Editing a minibinder against N-(5'-phosphoribosyl)anthranilate isomerase

The target, from Dechloromonas aromatica: MKTRIKICGLTREEDVDAAVAAGADAIGFVFYPPSPRYVSPQRAAELVKRIPPFVDVVGLFVNEAPEVVRIACEALPINVLQFHGDEDAAYCSQFARPYLRAARVRPGLDLVEFAGSFPDARGLLLDAFVEGYGGGGHVFDWTLIPPNLPSYLVLSGGLTADNVGDAVRRVRPVAVDISSGVEASKGIKDHSKIAAFVAAVRKADESI

The starting binder, 79 residues long: SISEEEVEEIKEEILRRLKRIAERNGAEKLYRAIKKFISRARSGNEDELKFLIRVFIKVARKVGGEDFDEFIEFLKRLL

Predicted complex (target, then binder):
């Protein structure tokens, strides 16, 4: 079984090229201005030119006005929307596009109920809870993930080349998502870390 | 090429025209969204302005109607 790989928070052409060359299945752009990984839609349009067919373009939004999301979808060939805020199912479903719904996992969050609240989501993306809206680079307790989640599972939050093998073997997600764990600094990717991360995922897949 | 001040003046003219059209057509949410898009654009950047104009042509075309057809023709002249 091949675990899919999403690399998120791309801001530079060379970083997109490196992610694609390493074998990423999806490239994410952050359209949330407070993020250090934010890119304007115009900047993302330049970066998207580096993405070949069959690599998904993912647009990440946090509590954005629906009309702004619609305009971004006209501006860019976004394949999948990612909603990382407090968006409800009605909000997420209005754009006629596949979407990932992010859950910020903490003790006490009922993930089965959360997943059931988004029956039309393409997948559930699990991230660590931090104050605010952004990846803090923290690993959450994976024992909080129930064995009976009814959704395709994208595991995110604090992943690195050093821990992703355990994540693949123990959690068995359909995909892993990484941002800060392959960076030299916020919004700037380290190409050696990208290569090492992908290799660790592939090695774990082979061990199963 | 055009100056940074001219870029910003063009942004303002786009918004003035759209505001009037939006009021006549009950499209105030569209106006606010386009205003937000423009505010996030790099100041004085001609290439980014032209990108936004092409996007706004697509958006206006989907809305349709005589007012938006006229707005599209105005936008096309800026390219």
């Amino acid at each position: 079984m091949k675990t899919r790989i999403k690399i998120c928070g791309l801001t530079r052409e060379e970083d997109v090229d490196a992610a694609v060359a390493a074998g990423a299945d999806a490239i994410g752009f952050v359209f949330y201005p407070p993020s250090p990984r934010y890119v304007s839609p115009q900047r993302a349009a330049e970066l998207v030119k580096r993405i070949p067919p069959f690599v998904d373009v993912v647009g990440l939004f946090v509590n954005e006005a629906p009309e702004v999301v619609r305009i971004a979808c006209e501006a860019l060939p976004i394949n999948v929307l990612q909603f990382h805020g407090d968006e409800d199912a009605a909000y997420c479903s209005q754009f006629a596009r596949p979407y990932l719904r992010a859950a910020r996992v903490r003790p006490g969050l009922d993930l089965v109920e959360f997943a059931g609240s988004f029956p039309d989501a393409r997948g559930l993306l699990l991230d660590a809870f931090v104050e605010g809206y952004g990846g803090g680079g923290h690993v959450f307790d994976w024992t909080l993930i129930p064995p009976n989640l009814p959704s395709y599972l994208v595991l995110s939050g604090g992943l690195t080349a050093d821990n992703v093998g355990d994540a693949v073997r123990r959690v068995r997600p359909v995909a892993v998502d990484i941002s800060s764990g392959v960076e030299a600094s916020k919004g700037i990717k380290d190409h050696s870390k990208i290569a090492a991360f992908v290799a660790a995922v592939r090695k774990a897949d082979e061990s199963i | 090429s055009i100056s940074e001040e001219e870029v910003e003046e063009i942004k303002e003219e786009i918004l003035r025209r759209l505001k009037r059209i939006a009021e006549r057509n009950g499209a105030e949410k569209l106006y606010r969204a386009i205003k937000k898009f423009i505010s996030r654009a790099r100041s004085g950047n001609e290439d980014e302005l032209k990108f936004l104009i092409r996007v706004f042509i697509k958006v206006a075309r989907k809305v349709g109607g005589e007012d938006f057809d006229e707005f599209i023709e105005f936008l096309k002249r800026l390219l």

The site is a mostly helical patch of the target, with Pro41, Gln42, Ala45 and Glu46 on one side, Glu67, Val68, Ile71, Glu74 and Ala75 on the other, and loop residues Pro33, Tyr38 and Glu64 at the edge. The binder meets it with its second and third helices and the loop between them. Every structure and outcome here is computed, and none is measured in a lab. Each mutant is compared with the parent, meaning the best design so far.

How does A27L rate as a change to binding? Harmful, by prediction. This binder loop position makes no lasting contact with the target as either Ala or Leu. Binder Val59 slips off target Ile71, but the contacts leave the cause unclear.

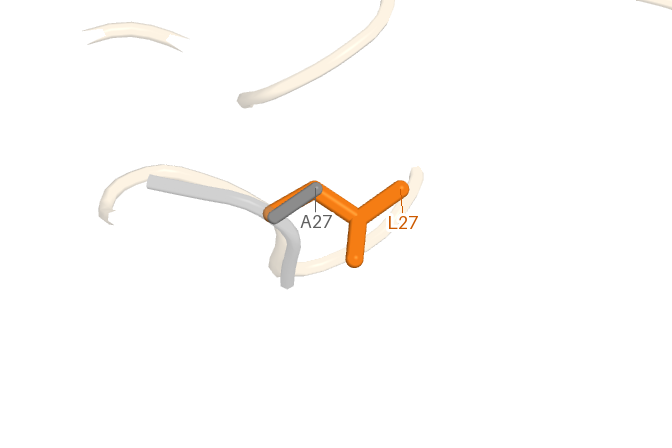
A27L, with no target residue near enough to draw; in close-ups the old side chain is gray, the new one orange and target residues blue. Each close-up shows one of several predicted models, with close polar atoms joined by dashes; the discussion ignores those that don't recur across predictions.

Relative to the parent, is L30K+R40F a tighter or a looser binder? Much looser, as modelled. Both edits lie in the second helix. Binder Arg40 rests on target Pro33 and forms a salt bridge with Glu64; Phe gives up both and lies against target Pro41 and Val68. Binder Leu30 grazes target Glu67 and Ile71, while Lys grazes only Glu67. Either edit could be responsible.

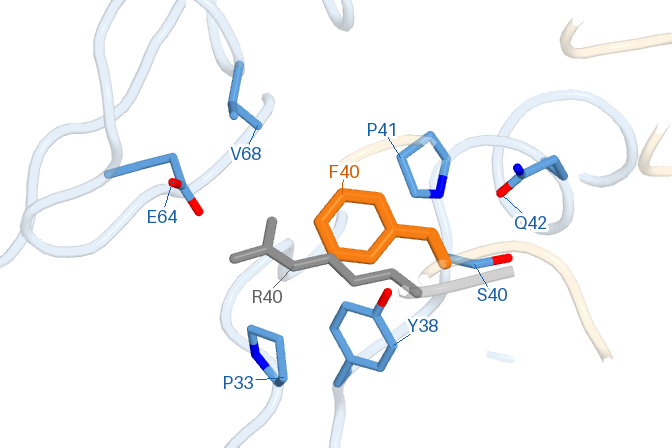
R40F among target Pro33, Pro41, Glu64 and Val68.

Suppose R42K+K58R is introduced: what happens to binding? It is predicted to weaken. In the third helix, binder Arg58 keeps the hydrogen bond that Lys makes to the backbone of target Glu74. In the loop, binder Arg42 loses its hydrogen bond to target Gln42 on becoming the shorter Lys. That loss is the likelier cause, though the edits come together.

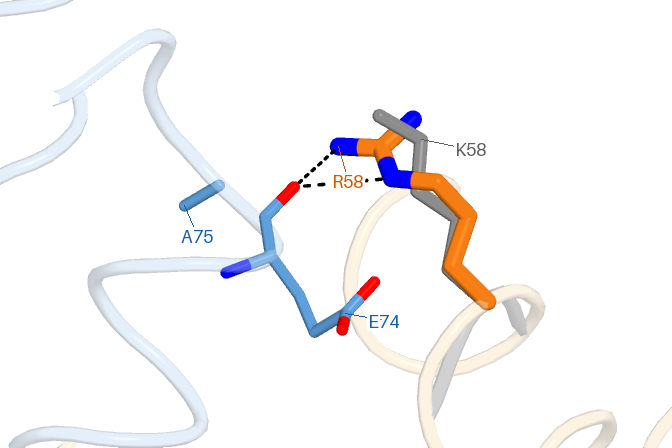
K58R beside target Glu74 and Ala75.

Is K29R+E48H a good idea or a bad one? A very bad one for predicted binding. In the parent, Lys29 of the second helix leans on target Glu67, and Glu48 of the third on target Gln42. The mutant cannot be placed reliably on the target, so there are no new contacts to tell the edits apart.

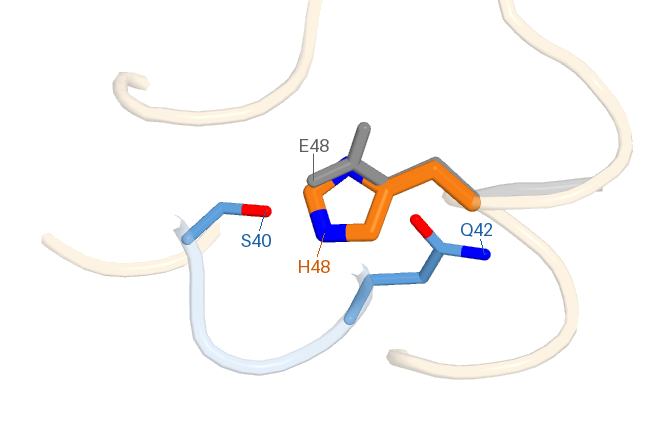
E48H laid onto the parent's pose, near target Ser40 and Gln42.

How does F51Y rate? Very harmful, the prediction says. Binder Phe51, in the third helix, nestles among target Pro41, Gln42, Ala45 and Ala75. Tyr adds only a hydroxyl, yet no dependable binding arrangement emerges. This largely nonpolar spot probably lacks the room or a hydrogen-bond partner for it.

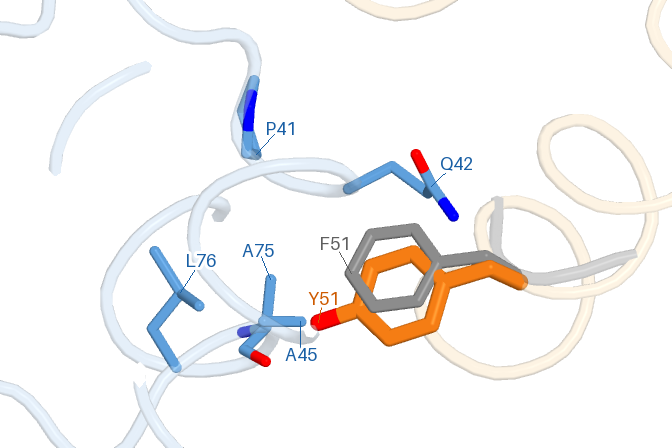
F51Y laid onto the parent's pose, among target Pro41, Gln42, Ala45 and Ala75.

Does E48R bind more tightly or more loosely than the parent? Far more loosely, by computation. Binder Glu48 lies against target Gln42, and with Arg there the binder's placement becomes uncertain. A long, positive side chain may be a poor fit so near target Arg43.

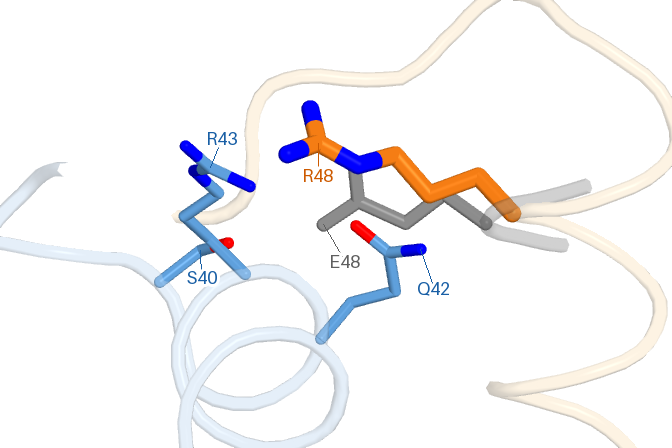
E48R laid onto the parent's pose, near target Ser40, Gln42 and Arg43.

What would F37N+F51T do to binding? It is expected to weaken sharply. Binder Phe37, in the second helix, covers target Pro41, Val68, Ile71 and Ala72, next to the patch under binder Phe51. With both rings replaced by small polar groups, no convincing complex forms, presumably because too little is left to bury this nonpolar surface.

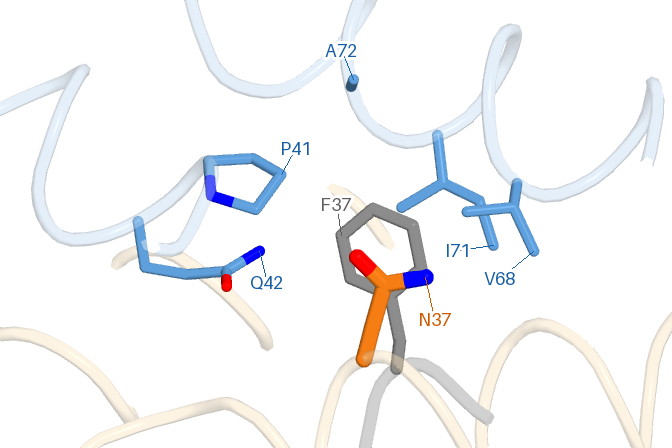
F37N with target Pro41, Val68, Ile71 and Ala72.

Good idea or bad: R42Q+F51T? Bad, with a large predicted drop. The binder's new Gln42 trades the hydrogen bond to target Gln42 for one to the backbone of target Ser40. Binder Thr51 reaches only target Gln42, leaving Pro41, Ala45 and Ala75. Binder Lys36 also loses its salt bridge to target Glu64. The missing ring is a plausible cause, though not isolated here.

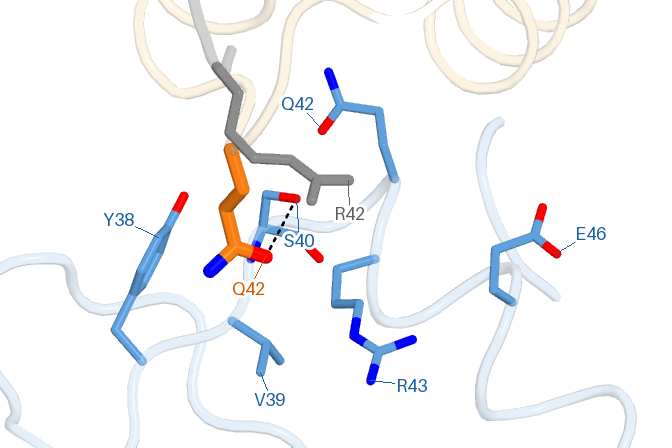
R42Q near target Val39, Ser40 and Gln42.

How does L30F+E48L rate? Strongly harmful, as computed. Binder Leu30, which only brushes target Glu67 and Ile71, grows bulkier, and the acidic Glu48 beside target Gln42 turns nonpolar. The mutant has no trustworthy position on the target, so the blame cannot be divided.

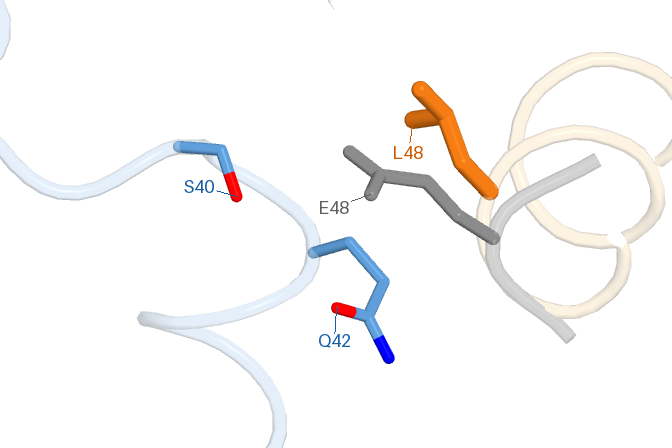
E48L laid onto the parent's pose, near target Ser40 and Gln42.

Is K36Y+R40Q tighter or looser than the parent? Tighter, by prediction, and it becomes the parent. Both of these second-helix positions give up salt bridges to target Glu64. Binder Tyr36 keeps the contact Lys has with target Val68, and binder Gln40 leaves target Pro33 to form a hydrogen bond with Tyr38. Binder Arg42 loses its bond to target Gln42. Exposed salt bridges often contribute little, so a ring on Val68 and a neutral hydrogen bond may together be worth more.

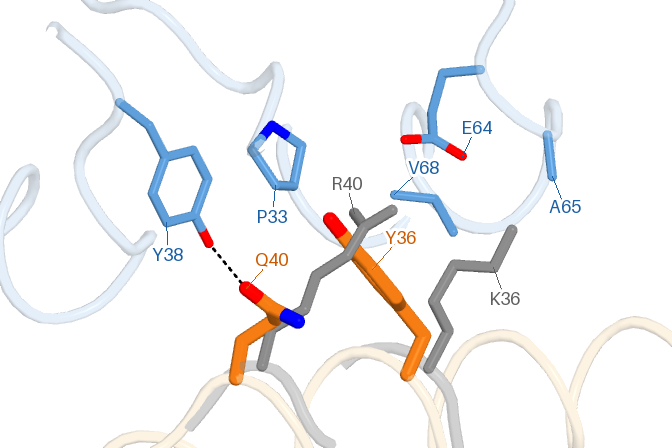
K36Y+R40Q with target Pro33, Tyr38, Glu64 and Val68.

Suppose R24K is introduced: what follows? Little change in predicted binding, so the parent stays. This position in the binder's first helix keeps its charge and has no regular target contact either way. A salt bridge appears between binder Arg42 and target Glu46, without evident benefit.

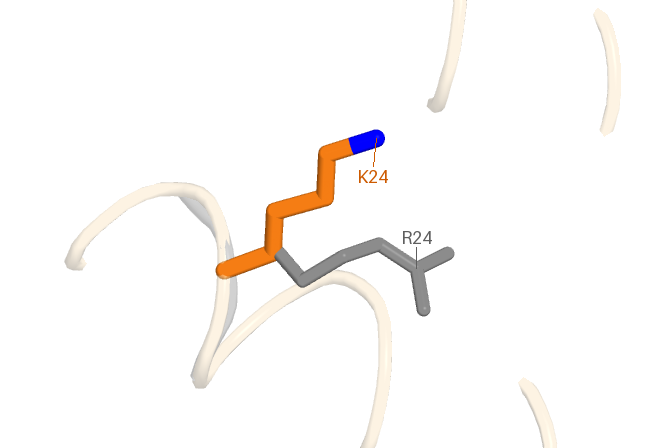
R24K, with no target residue near enough to draw.

Is A41S+E48D a good idea or a bad one? Good: modelled affinity rises, and both edits carry forward. In the binder's loop, Ser41 just reaches target Gln42, which Ala does not. Binder Asp48 still lies against target Gln42, although it sits close to the like charge of target Glu46. Binder Arg42 gains a salt bridge to that Glu46 and may offset the repulsion. Neither edit can be credited alone.

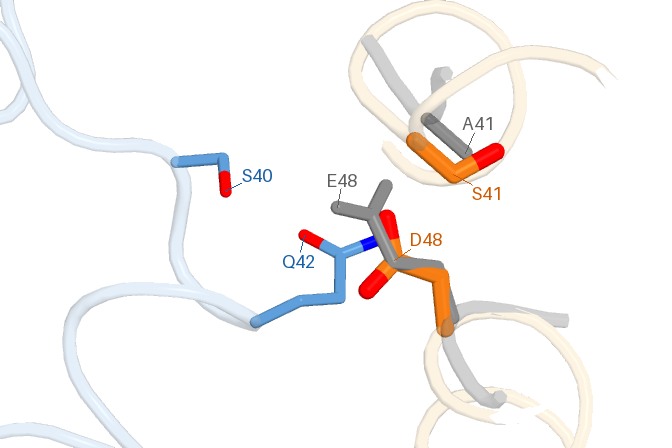
A41S+E48D beside target Ser40 and Gln42.

How does K58R+V63L rate? Neutral, by prediction, and neither edit is kept. Binder Arg58 makes the same bond as Lys to the backbone of target Glu74. Position 63, further along the third helix, stays clear of the target as Val or Leu. Binder Val59 leaves target Ile71 at no apparent cost.

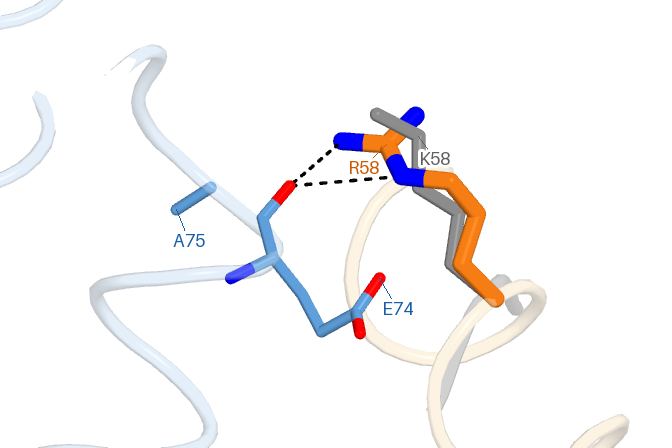
K58R next to target Glu74 and Ala75.

Is Q40L+K58S a tighter or a looser binder? Looser, as modelled. Binder Leu40 cannot make Gln's hydrogen bond to target Tyr38 and only skims it. Binder Ser58 still bonds to target Glu74, while binder Phe37 shifts from target Val68 and Ala72 toward Ala75. The lost bond to Tyr38 may matter, but either edit could contribute.

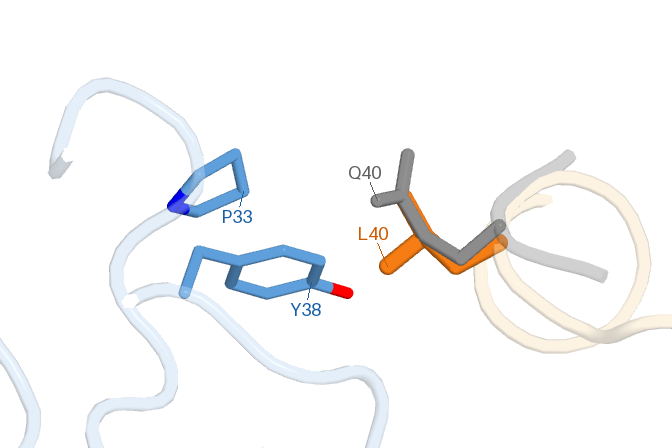
Q40L near target Pro33 and Tyr38.

What happens to binding with F51S? It is predicted to fall steeply. Binder Phe51 now rests on target Gln42, Ala45 and Ala75, and Ser holds none of them. The binder's Arg42 and Asp48 lose their target contacts too, suggesting that the ring steadies this whole side of the interface.

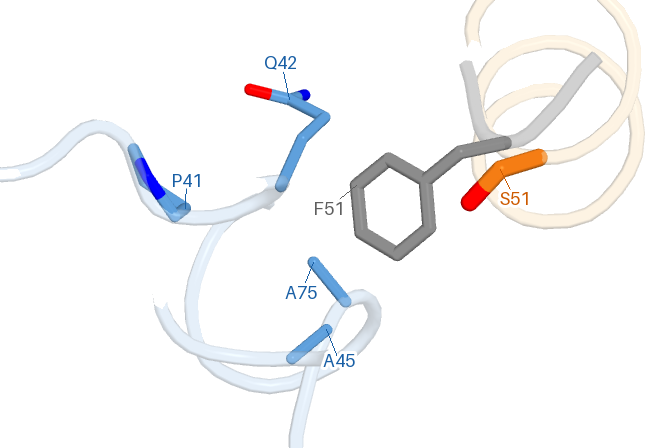
F51S with target Pro41, Gln42, Ala45 and Ala75.

Good idea or bad: K58R alone? Neither; computed binding holds steady and the parent stays. Lys and Arg on the binder both donate a hydrogen bond to the backbone of target Glu74. This points further to R42K as the trouble in R42K+K58R, although that mutant has a different parent.

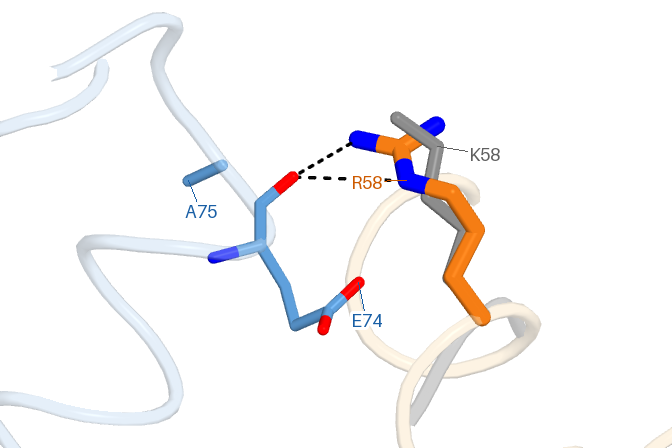
K58R with target Glu74 and Ala75.

How does D48E+F51I rate? Very harmful, by prediction. Binder Glu48 adds a hydrogen bond to target Gln42, but binder Ile51 touches target Gln42 and Glu46 while abandoning Ala45 and Ala75. The binder's links from Gln40 to target Tyr38 and from Arg42 to target Glu46 also break. Since earlier parents carry Glu48, Ile is the likelier culprit: it is nonpolar but lacks the reach of a flat ring.

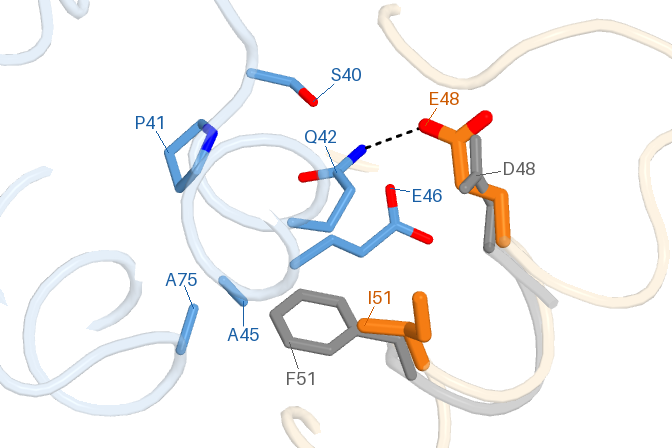
D48E+F51I among target Gln42, Ala45, Glu46 and Ala75.

Is L52N tighter or looser than the parent? Tighter, as predicted, and the edit is kept. Binder Leu52, in the third helix, merely lies against target Gln42, whereas Asn forms a hydrogen bond with it. Pairing one amide with another probably suits this polar residue better. Binder Phe37 also moves from target Val68 and Ala72 onto Gln42 and Ala75, and binder Gln40 gains contact with target Pro41.

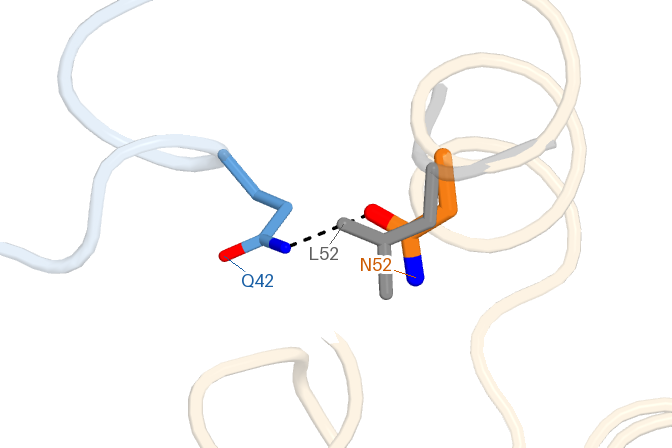
L52N beside target Gln42.

The best design overall carries K36Y+R40Q+A41S+E48D+L52N. It is predicted to bind far better than the start, with a confidently modelled interface.

Its sequence: SISEEEVEEIKEEILRRLKRIAERNGAEKLYRAIKYFISQSRSGNEDDLKFNIRVFIKVARKVGGEDFDEFIEFLKRLL

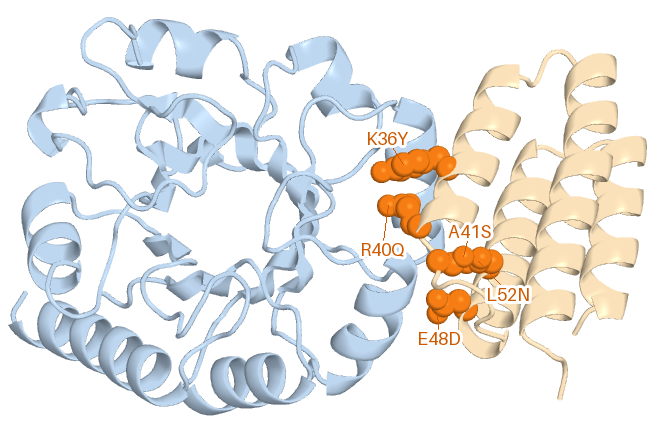
The final complex, with the target pale blue, the binder pale orange and the side chains that differ from the start as orange spheres.

The predictions favor a nonpolar center with well-matched polar groups around it. Binder Phe51 covers target Ala45 and Ala75 and has the firmest support, since Tyr and Ser each fare badly alone, as do Thr and Ile in pairs. Binder Phe37 covers target Pro41, Ile71 and Ala75, though it is never edited by itself. Around target Gln42, the favored binder residues are Asn52 for a hydrogen bond, an acidic residue at 48 and, on paired evidence, Ser41.

At the rim, the predictions favor binder Tyr36 on target Val68 together with Gln40 bonded to target Tyr38, over salt bridges to target Glu64. Binder Arg42 and Lys62 pair with target Glu46 and Glu74, respectively, and binder position 58 takes Lys or Arg equally well. The edits to avoid are any tested replacement of binder Phe51, Arg at 48 and Leu at 27. Less certainly, because they appear only in pairs, the same goes for His or Leu at 48, nonpolar residues at 40, and replacements of binder Leu30 or Arg42.